# Side-chain replacements in a nanobody designed against 5-hydroxyisourate hydrolase

The target is 5-hydroxyisourate hydrolase from Aeromonas.

Target sequence: MTVLTTATLLLAAGVANAADKTDASLLATDPYQLSSHVLDTSMGKGASSVEVKLFKAADDKSETWTLVDTQKTDSNGRIKTFLPREKGNAADKLGKYKLTFATGAYYQAQKKETFYPNVSVEFSISDNTHYHVPITLTQYGYSTYRGN

Starting nanobody, numbered sequentially: EVQLVESGGGLVQAGDSLRLSCTASGRTISNSFVAWFRQAPGKEREFVSVIIPIVGVTDYADSVRGRFSISADSAKNTVYLQMNSLKPEDTAVYYCAVGDLDSGGSWQDSSTYIHWGQGTQVTVSS

Here is the predicted structure of the unmutated complex.
Amino acid sequence: MTVLTTATLLLAAGVANAADKTDASLLATDPYQLSSHVLDTSMGKGASSVEVKLFKAADDKSETWTLVDTQKTDSNGRIKTFLPREKGNAADKLGKYKLTFATGAYYQAQKKETFYPNVSVEFSISDNTHYHVPITLTQYGYSTYRGN
Amino acid sequence: EVQLVESGGGLVQAGDSLRLSCTASGRTISNSFVAWFRQAPGKEREFVSVIIPIVGVTDYADSVRGRFSISADSAKNTVYLQMNSLKPEDTAVYYCAVGDLDSGGSWQDSSTYIHWGQGTQVTVSS
Repeated sequence: MTVLTTATLLLAAGVANAADKTDASLLATDPYQLSSHVLDTSMGKGASSVEVKLFKAADDKSETWTLVDTQKTDSNGRIKTFLPREKGNAADKLGKYKLTFATGAYYQAQKKETFYPNVSVEFSISDNTHYHVPITLTQYGYSTYRGN
Repeated sequence: EVQLVESGGGLVQAGDSLRLSCTASGRTISNSFVAWFRQAPGKEREFVSVIIPIVGVTDYADSVRGRFSISADSAKNTVYLQMNSLKPEDTAVYYCAVGDLDSGGSWQDSSTYIHWGQGTQVTVSS
């Protein structure tokens, strides 16, 4: 019987301190780290069935984007389920991201013209808190803002 | 606790102007729906106007479009309703309301709003 196995267990136990407890608590209360919303300001309500693609860059200076997820907004204009949290170290979720909203298809389905075939919003995730990245939209304008 | 306090109501003559104020405490309203609704005696509460202060987007009920103007001063956490060319049919209690931008409801629907003021009376005599 080697004390190395016991020492390994102690190291694992030492790693299971406040950081693991915070991750487990966060998983229970906030299982998805990123949410979005599309408000159609010409209708005064959420824009449903807007396709939204989430990309992640390899690093802060990369011009190469990797597709992470594709979802559509629900009947209320929401996506609540980007970036599911995983138990353990959250560092892999940090970095530069881009959401691309399929605004052209949205208006085309309504037989309306738009200046925007797509709208992209680039942002950074720098900690394990929740990020909300919404847009407001018209046929000829958009805005984004920091979510609460 | 979130509180909304309306002020500026009163009795005026047809054709006059009034300016209502709604000051919020307990919550920043810059990235919210901030709306005015009104309720005349015996009638249902109806949408008047809305602003999203952080982006400056506004909308108005058809009955007031061109006469009423909504604005915000985010530094004072306050929204204003400038009411020009008032008519007797504008007589009502005016309520300020705040709702979340991603609530999913229409900004014209009173059920979209989660915080309400006590109201301020506007009376327009002929």

All structures and outcomes here are computed predictions, and none has been tested experimentally.

1. The first candidate replaces W with S at position 107, in the binder's CDR3. W107 lies against target T41 and G44 and shares a backbone hydrogen bond with G44. Predicted binding is far weaker, and no reliable pose emerges. Serine could make the same backbone bond, so the large ring is probably what holds this segment in place.

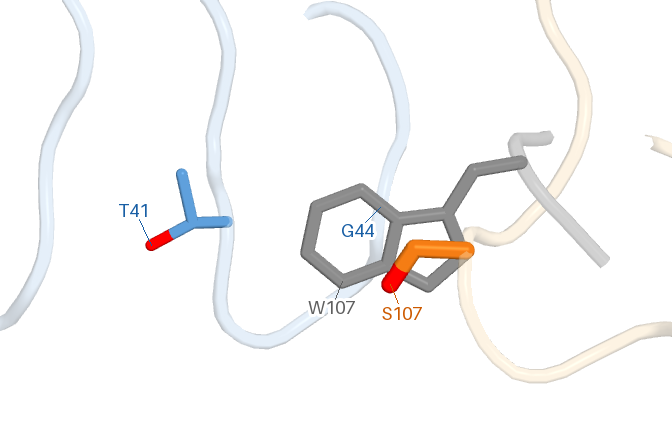
W to S at position 107 near target T41 and G44, with the old side chain gray, the new one orange and target residues blue. Here and below, any dashes link polar atoms that lie close in one sampled model; some don't hold up in repeat predictions, and the text doesn't count them.

2. Two replacements are combined: V to I at position 57 in CDR2, and W to F at position 107. Both original residues contact target T41. The candidate scores far below the parent sequence and has no dependable pose. A smaller ring may be insufficient at 107, although I57 could also be responsible.

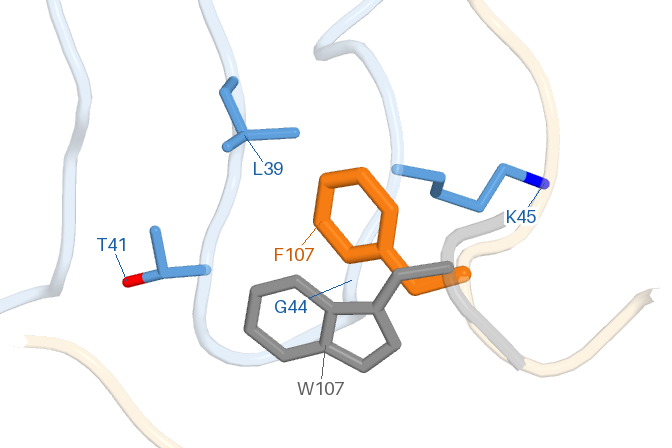
W to F at position 107, overlaid on the parent pose, with target L39, T41, G44 and K45.

3. G to Y at position 104, where CDR3 grazes target N76, accompanies W to S at position 107. The calculation strongly disfavors the pair and cannot place the binder with confidence. Losing W107 is enough to explain this, so little is learned about Y104.

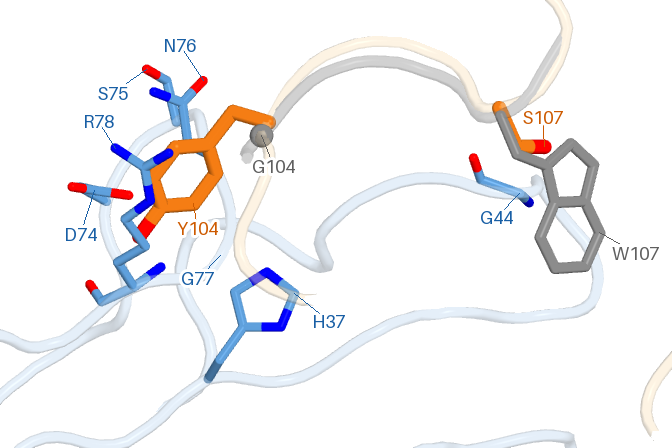
W to S at position 107 and G to Y at position 104, overlaid on the parent pose, near target G44, N76 and R78.

4. CDR3 receives S to Y at position 106 and I to T at position 114. S106 brushes target G44 and K45, while I114 makes no lasting contact. This candidate is predicted to bind better and becomes the parent sequence. Y106 rests on G44, whose lack of a side chain plausibly lets a flat ring approach the backbone. T114 makes no steady contact, so the tyrosine is the likelier, though unproven, cause.

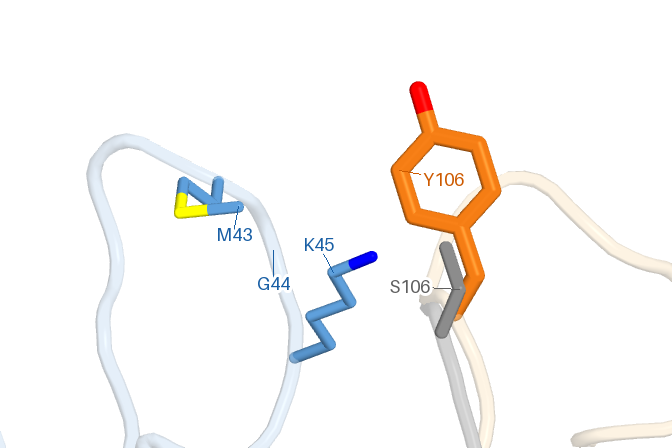
S to Y at position 106, beside target M43, G44 and K45.

5. Next come S to R at position 30 in CDR1, which has no steady target contact, and I to V at position 54 in CDR2, which leans on target Y145. Predicted binding is stronger, and both are carried forward. V54 keeps the Y145 contact with less bulk, and R30 just reaches target R146. Two positive side chains are not obvious partners, so the contacts leave the gain largely unexplained.

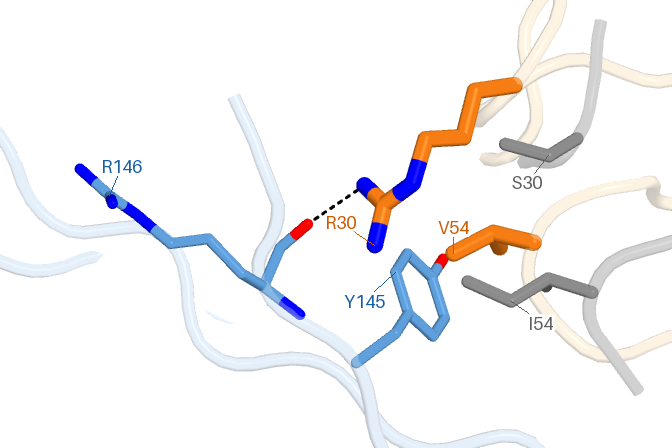
I to V at position 54 and S to R at position 30, with target Y145 and R146.

6. The sole replacement is L to V at position 101, a CDR3 residue lying against target Y145. It is predicted to be advantageous and enters the parent sequence. V101 only skims target H37, L39 and Y145, but binder D102 gains hydrogen bonds to target H37 and H132, and W107 now reaches L39. The shorter side chain seems to let its neighbors settle more closely.

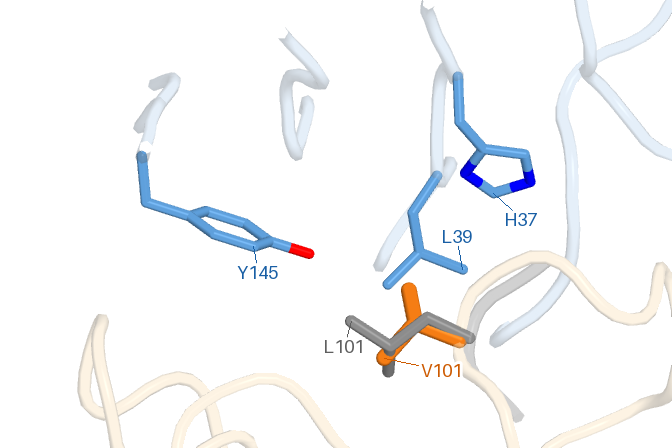
L to V at position 101, among target H37, L39 and Y145.

7. F to Y at position 33 in CDR1 is paired with G to L at position 104. F33 contacts target L39, and G104 passes lightly by K45 and N76. The candidate is predicted to bind much worse. Y33 has no steady contact, while L104 meets L39 and K45. Binder D102 loses target H37 and R78, suggesting that the added bulk displaces the loop.

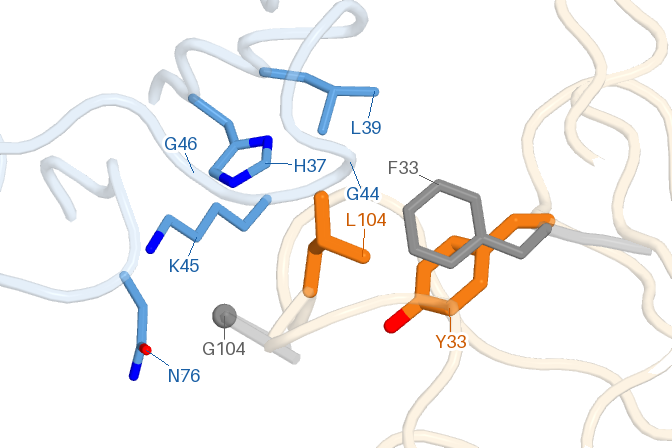
G to L at position 104 and F to Y at position 33, near target H37, L39, K45 and N76.

8. This candidate has V to I at position 55 in CDR2 and Y to N at position 106. V55 sits against target S143 and Y145, and Y106 now covers M43 and G44. It scores far below the parent sequence. I55 trades S143 for T136, N106 makes only glancing contacts, and binder D102 loses target R78. Removing the ring probably costs useful surface, though I55 may contribute.

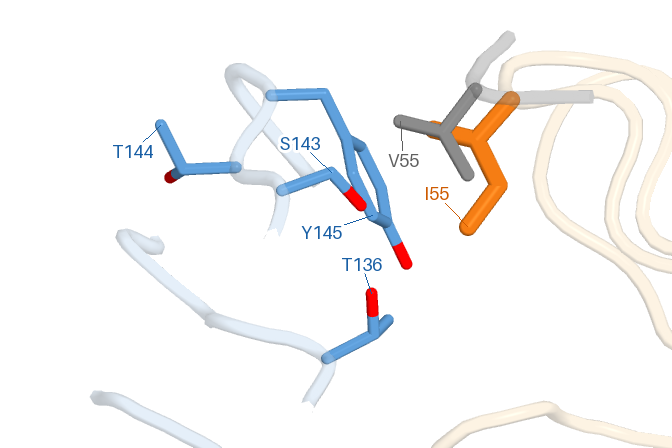
V to I at position 55, with target T136, S143 and Y145.

9. R to Y at position 30 comes with D to E at position 102 in CDR3. R30 grazes target R146, while D102 hydrogen-bonds to H37 and H132 and touches R78. Predicted binding is weaker. Y30 makes no steady contact, E102 keeps only the H132 bond, and binder N31 loses its bond to target N148. Glutamate preserves the charge but may be too long to engage both histidines.

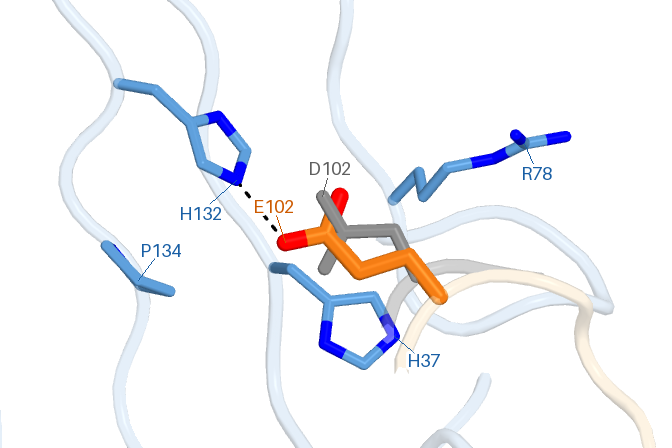
D to E at position 102, with target H37, R78 and H132.

10. The replacements are V to Q at position 57 and W to S at position 107, which both adjoin target T41. They are predicted to be severely damaging, leaving no trustworthy pose. The improvements made elsewhere apparently cannot compensate for losing W107, although the effect of Q57 is not separable.

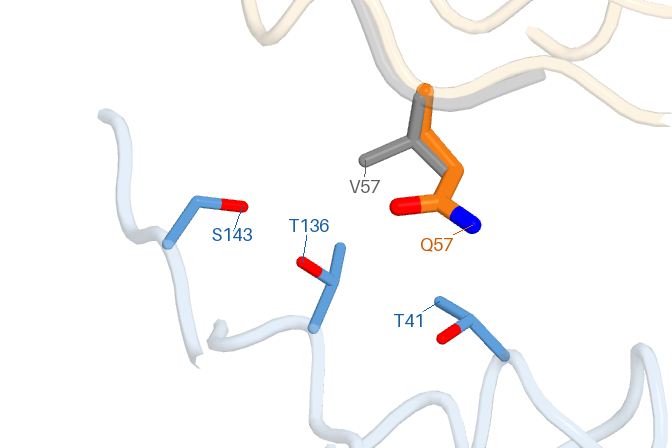
V to Q at position 57, overlaid on the parent pose, with target T41, T136 and S143.

11. CDR3 takes G to T at position 99, which has no regular target contact, and V to I at position 101, which skims target H37, L39 and Y145. The calculation disfavors this candidate. T99 adds no contact, and I101 presses on L39 and Y145. Binder D102 loses both histidine bonds, and it and S103 make backbone bonds to target R78. As with leucine, a larger residue at 101 seems to keep D102 from the histidines.

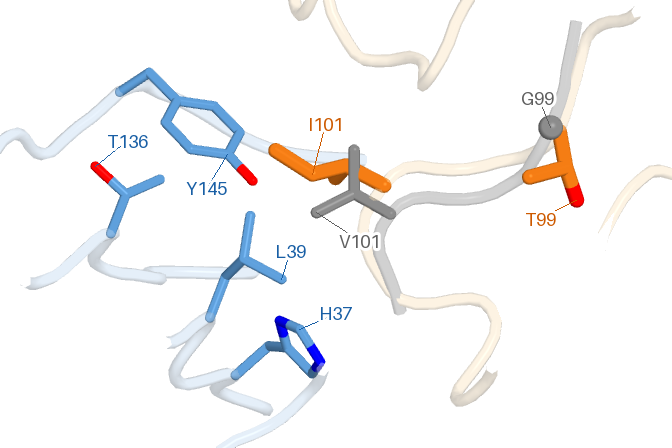
V to I at position 101 and G to T at position 99, near target H37, L39 and Y145.

12. R to M at position 30 joins G to L at position 104, replacing residues that lightly touch target R146 and target K45 and N76, respectively. Predicted binding is much weaker. M30 has no steady contact, and L104 lies on target H37, which binder D102 loses. Leucine may be taking the aspartate's place, and new hydrogen bonds from CDR1 do not make up the deficit.

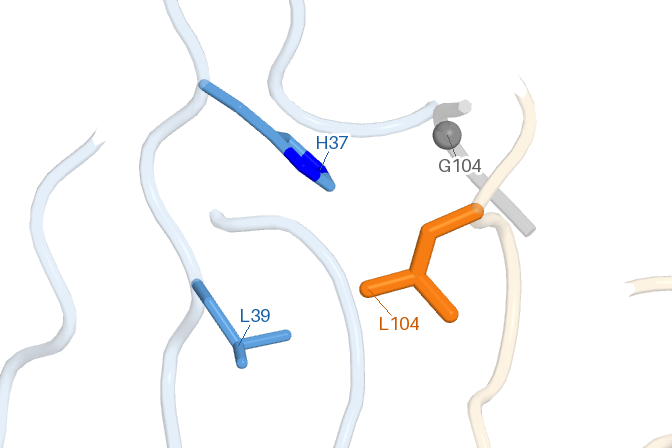
G to L at position 104, with the old binder overlaid on the new pose, near target H37 and L39.

13. Here G to T at position 104, near target K45 and N76, is combined with Y to F at position 106, over M43 and G44. The result scores far below the parent sequence. T104 brushes N76 and R78, F106 moves to K45, and binder D102 again loses target H37. The loop may need glycine's flexibility, tyrosine's hydroxyl, or both.

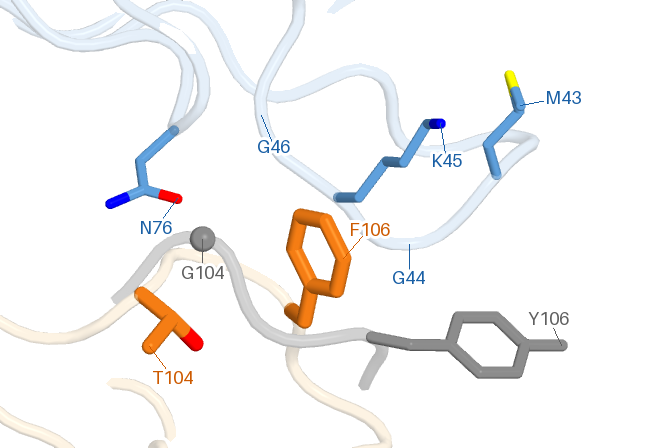
Y to F at position 106 and G to T at position 104, with target M43, G44, K45 and N76.

14. R to L at position 30 alone replaces the residue that grazes target R146. The candidate is predicted to bind worse. L30 makes no steady contact, and nothing else changes notably. Arginine therefore contributes something, perhaps through its reach or charge, though so faint a contact does not reveal the mechanism.

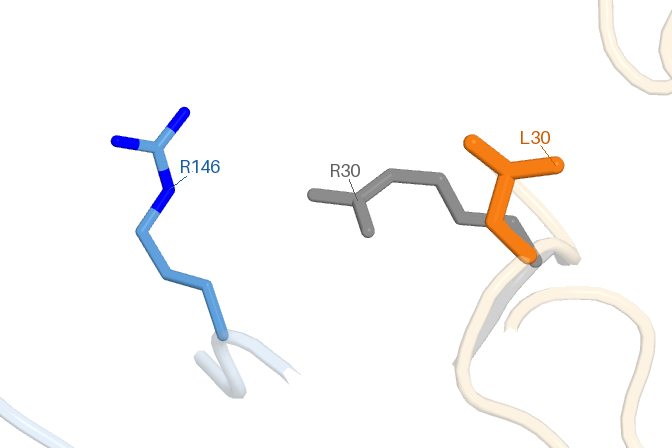
R to L at position 30, near target R146.

15. R to G at position 30, near target R146, is tested with V to I at position 57, against T41. The pair is strongly disfavored by the calculation. G30 loses the R146 contact, while I57 keeps T41 and adds T136. That extra contact does not offset the cost, which could come from losing arginine, loosening CDR1 or crowding position 57.

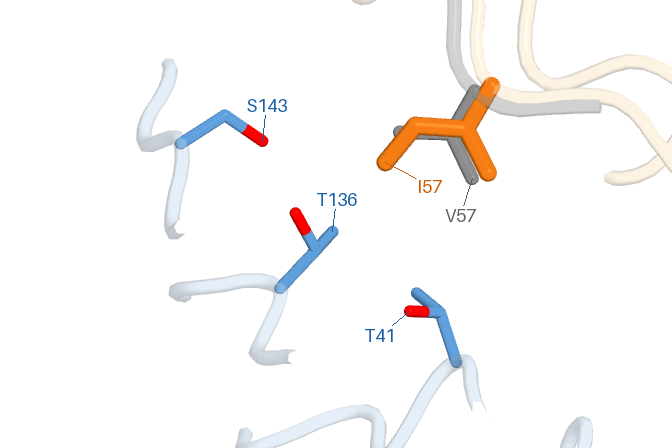
V to I at position 57, with target T41, T136 and S143.

16. This candidate carries F to L at position 33 and Y to L at position 106, whose rings cover target L39 and target M43 and G44, respectively. Predicted binding is far weaker. L33 loses steady contact, L106 shifts to K45, and binder D102 loses its bond to target H132. Hydrophobicity alone appears insufficient at one or both positions.

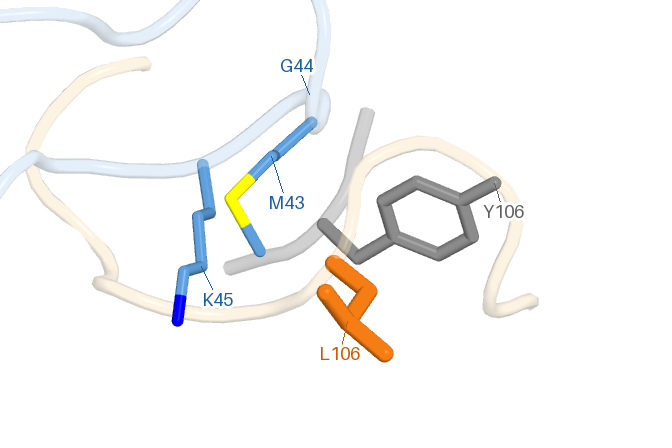
Y to L at position 106, beside target M43, G44 and K45.

17. F to Y at position 33 is joined by V to G at position 101; both old residues touch target L39, the valine only lightly. The candidate is predicted to bind much worse, and its pose shifts. Y33 and the G101 backbone hydrogen-bond to target H37, but binder D102 loses that bond and V57 leaves target T41. The new bonds appear to replace a better arrangement.

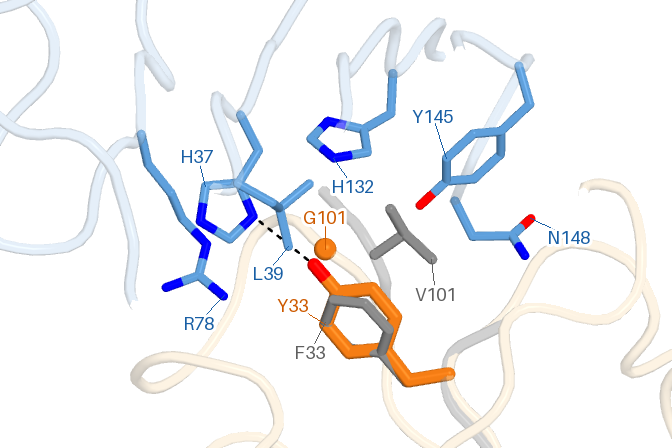
V to G at position 101 and F to Y at position 33, with the old binder overlaid on the new pose, near target H37, L39 and R78.

18. V to R at position 101, beside target H37, L39 and Y145, accompanies Y to T at position 106, over M43 and G44. The candidate scores below the parent sequence. In a shifted pose, R101 hydrogen-bonds to target R78, H130 and N148, and T106 meets K45. Binder D102 loses its bond to target H37, and N31 loses Y145 and its N148 bond, suggesting that arginine's contacts come at the expense of established ones.

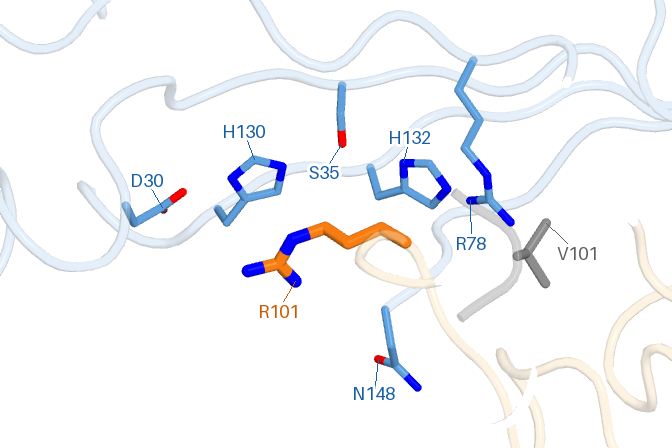
V to R at position 101, with the old binder overlaid on the new pose, near target R78, H130, H132 and N148.

The best design is candidate 6, which carries R30, V54, V101, Y106 and T114. It is predicted to bind far better than the starting nanobody, with a confidently modelled interface.

Final sequence: EVQLVESGGGLVQAGDSLRLSCTASGRTIRNSFVAWFRQAPGKEREFVSVIIPVVGVTDYADSVRGRFSISADSAKNTVYLQMNSLKPEDTAVYYCAVGDVDSGGYWQDSSTYTHWGQGTQVTVSS

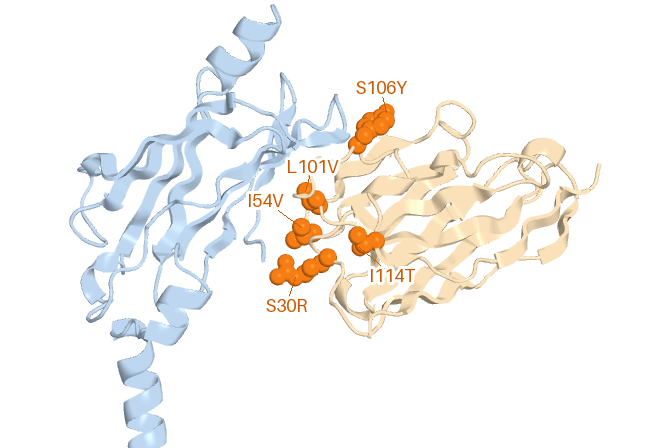
The final complex, with the target pale blue, the binder pale orange and side chains that differ from the start as orange spheres.

The predictions favor a binder with tryptophan at 107, covering target L39, T41 and G44 and bonding to the G44 backbone, and tyrosine at 106 over M43 and G44. They favor aspartate at 102, between target H37, H132 and R78, supported by a compact valine at 101 and glycine at 104. Arginine is preferred to leucine at 30, for reasons that remain unclear.

The rest of the modelled interface has binder F33 on target L39, V54 and V55 on Y145, V57 on T41, and N31 against Y145 and bonded to N148. Replacements at 33, 55, 57 and 104 were tested only in pairs, so those preferences are less certain. The calculations argue against shrinking the aromatic residues, adding bulk at 101 or 104, and gaining new contacts at the cost of the D102 bond to target H37.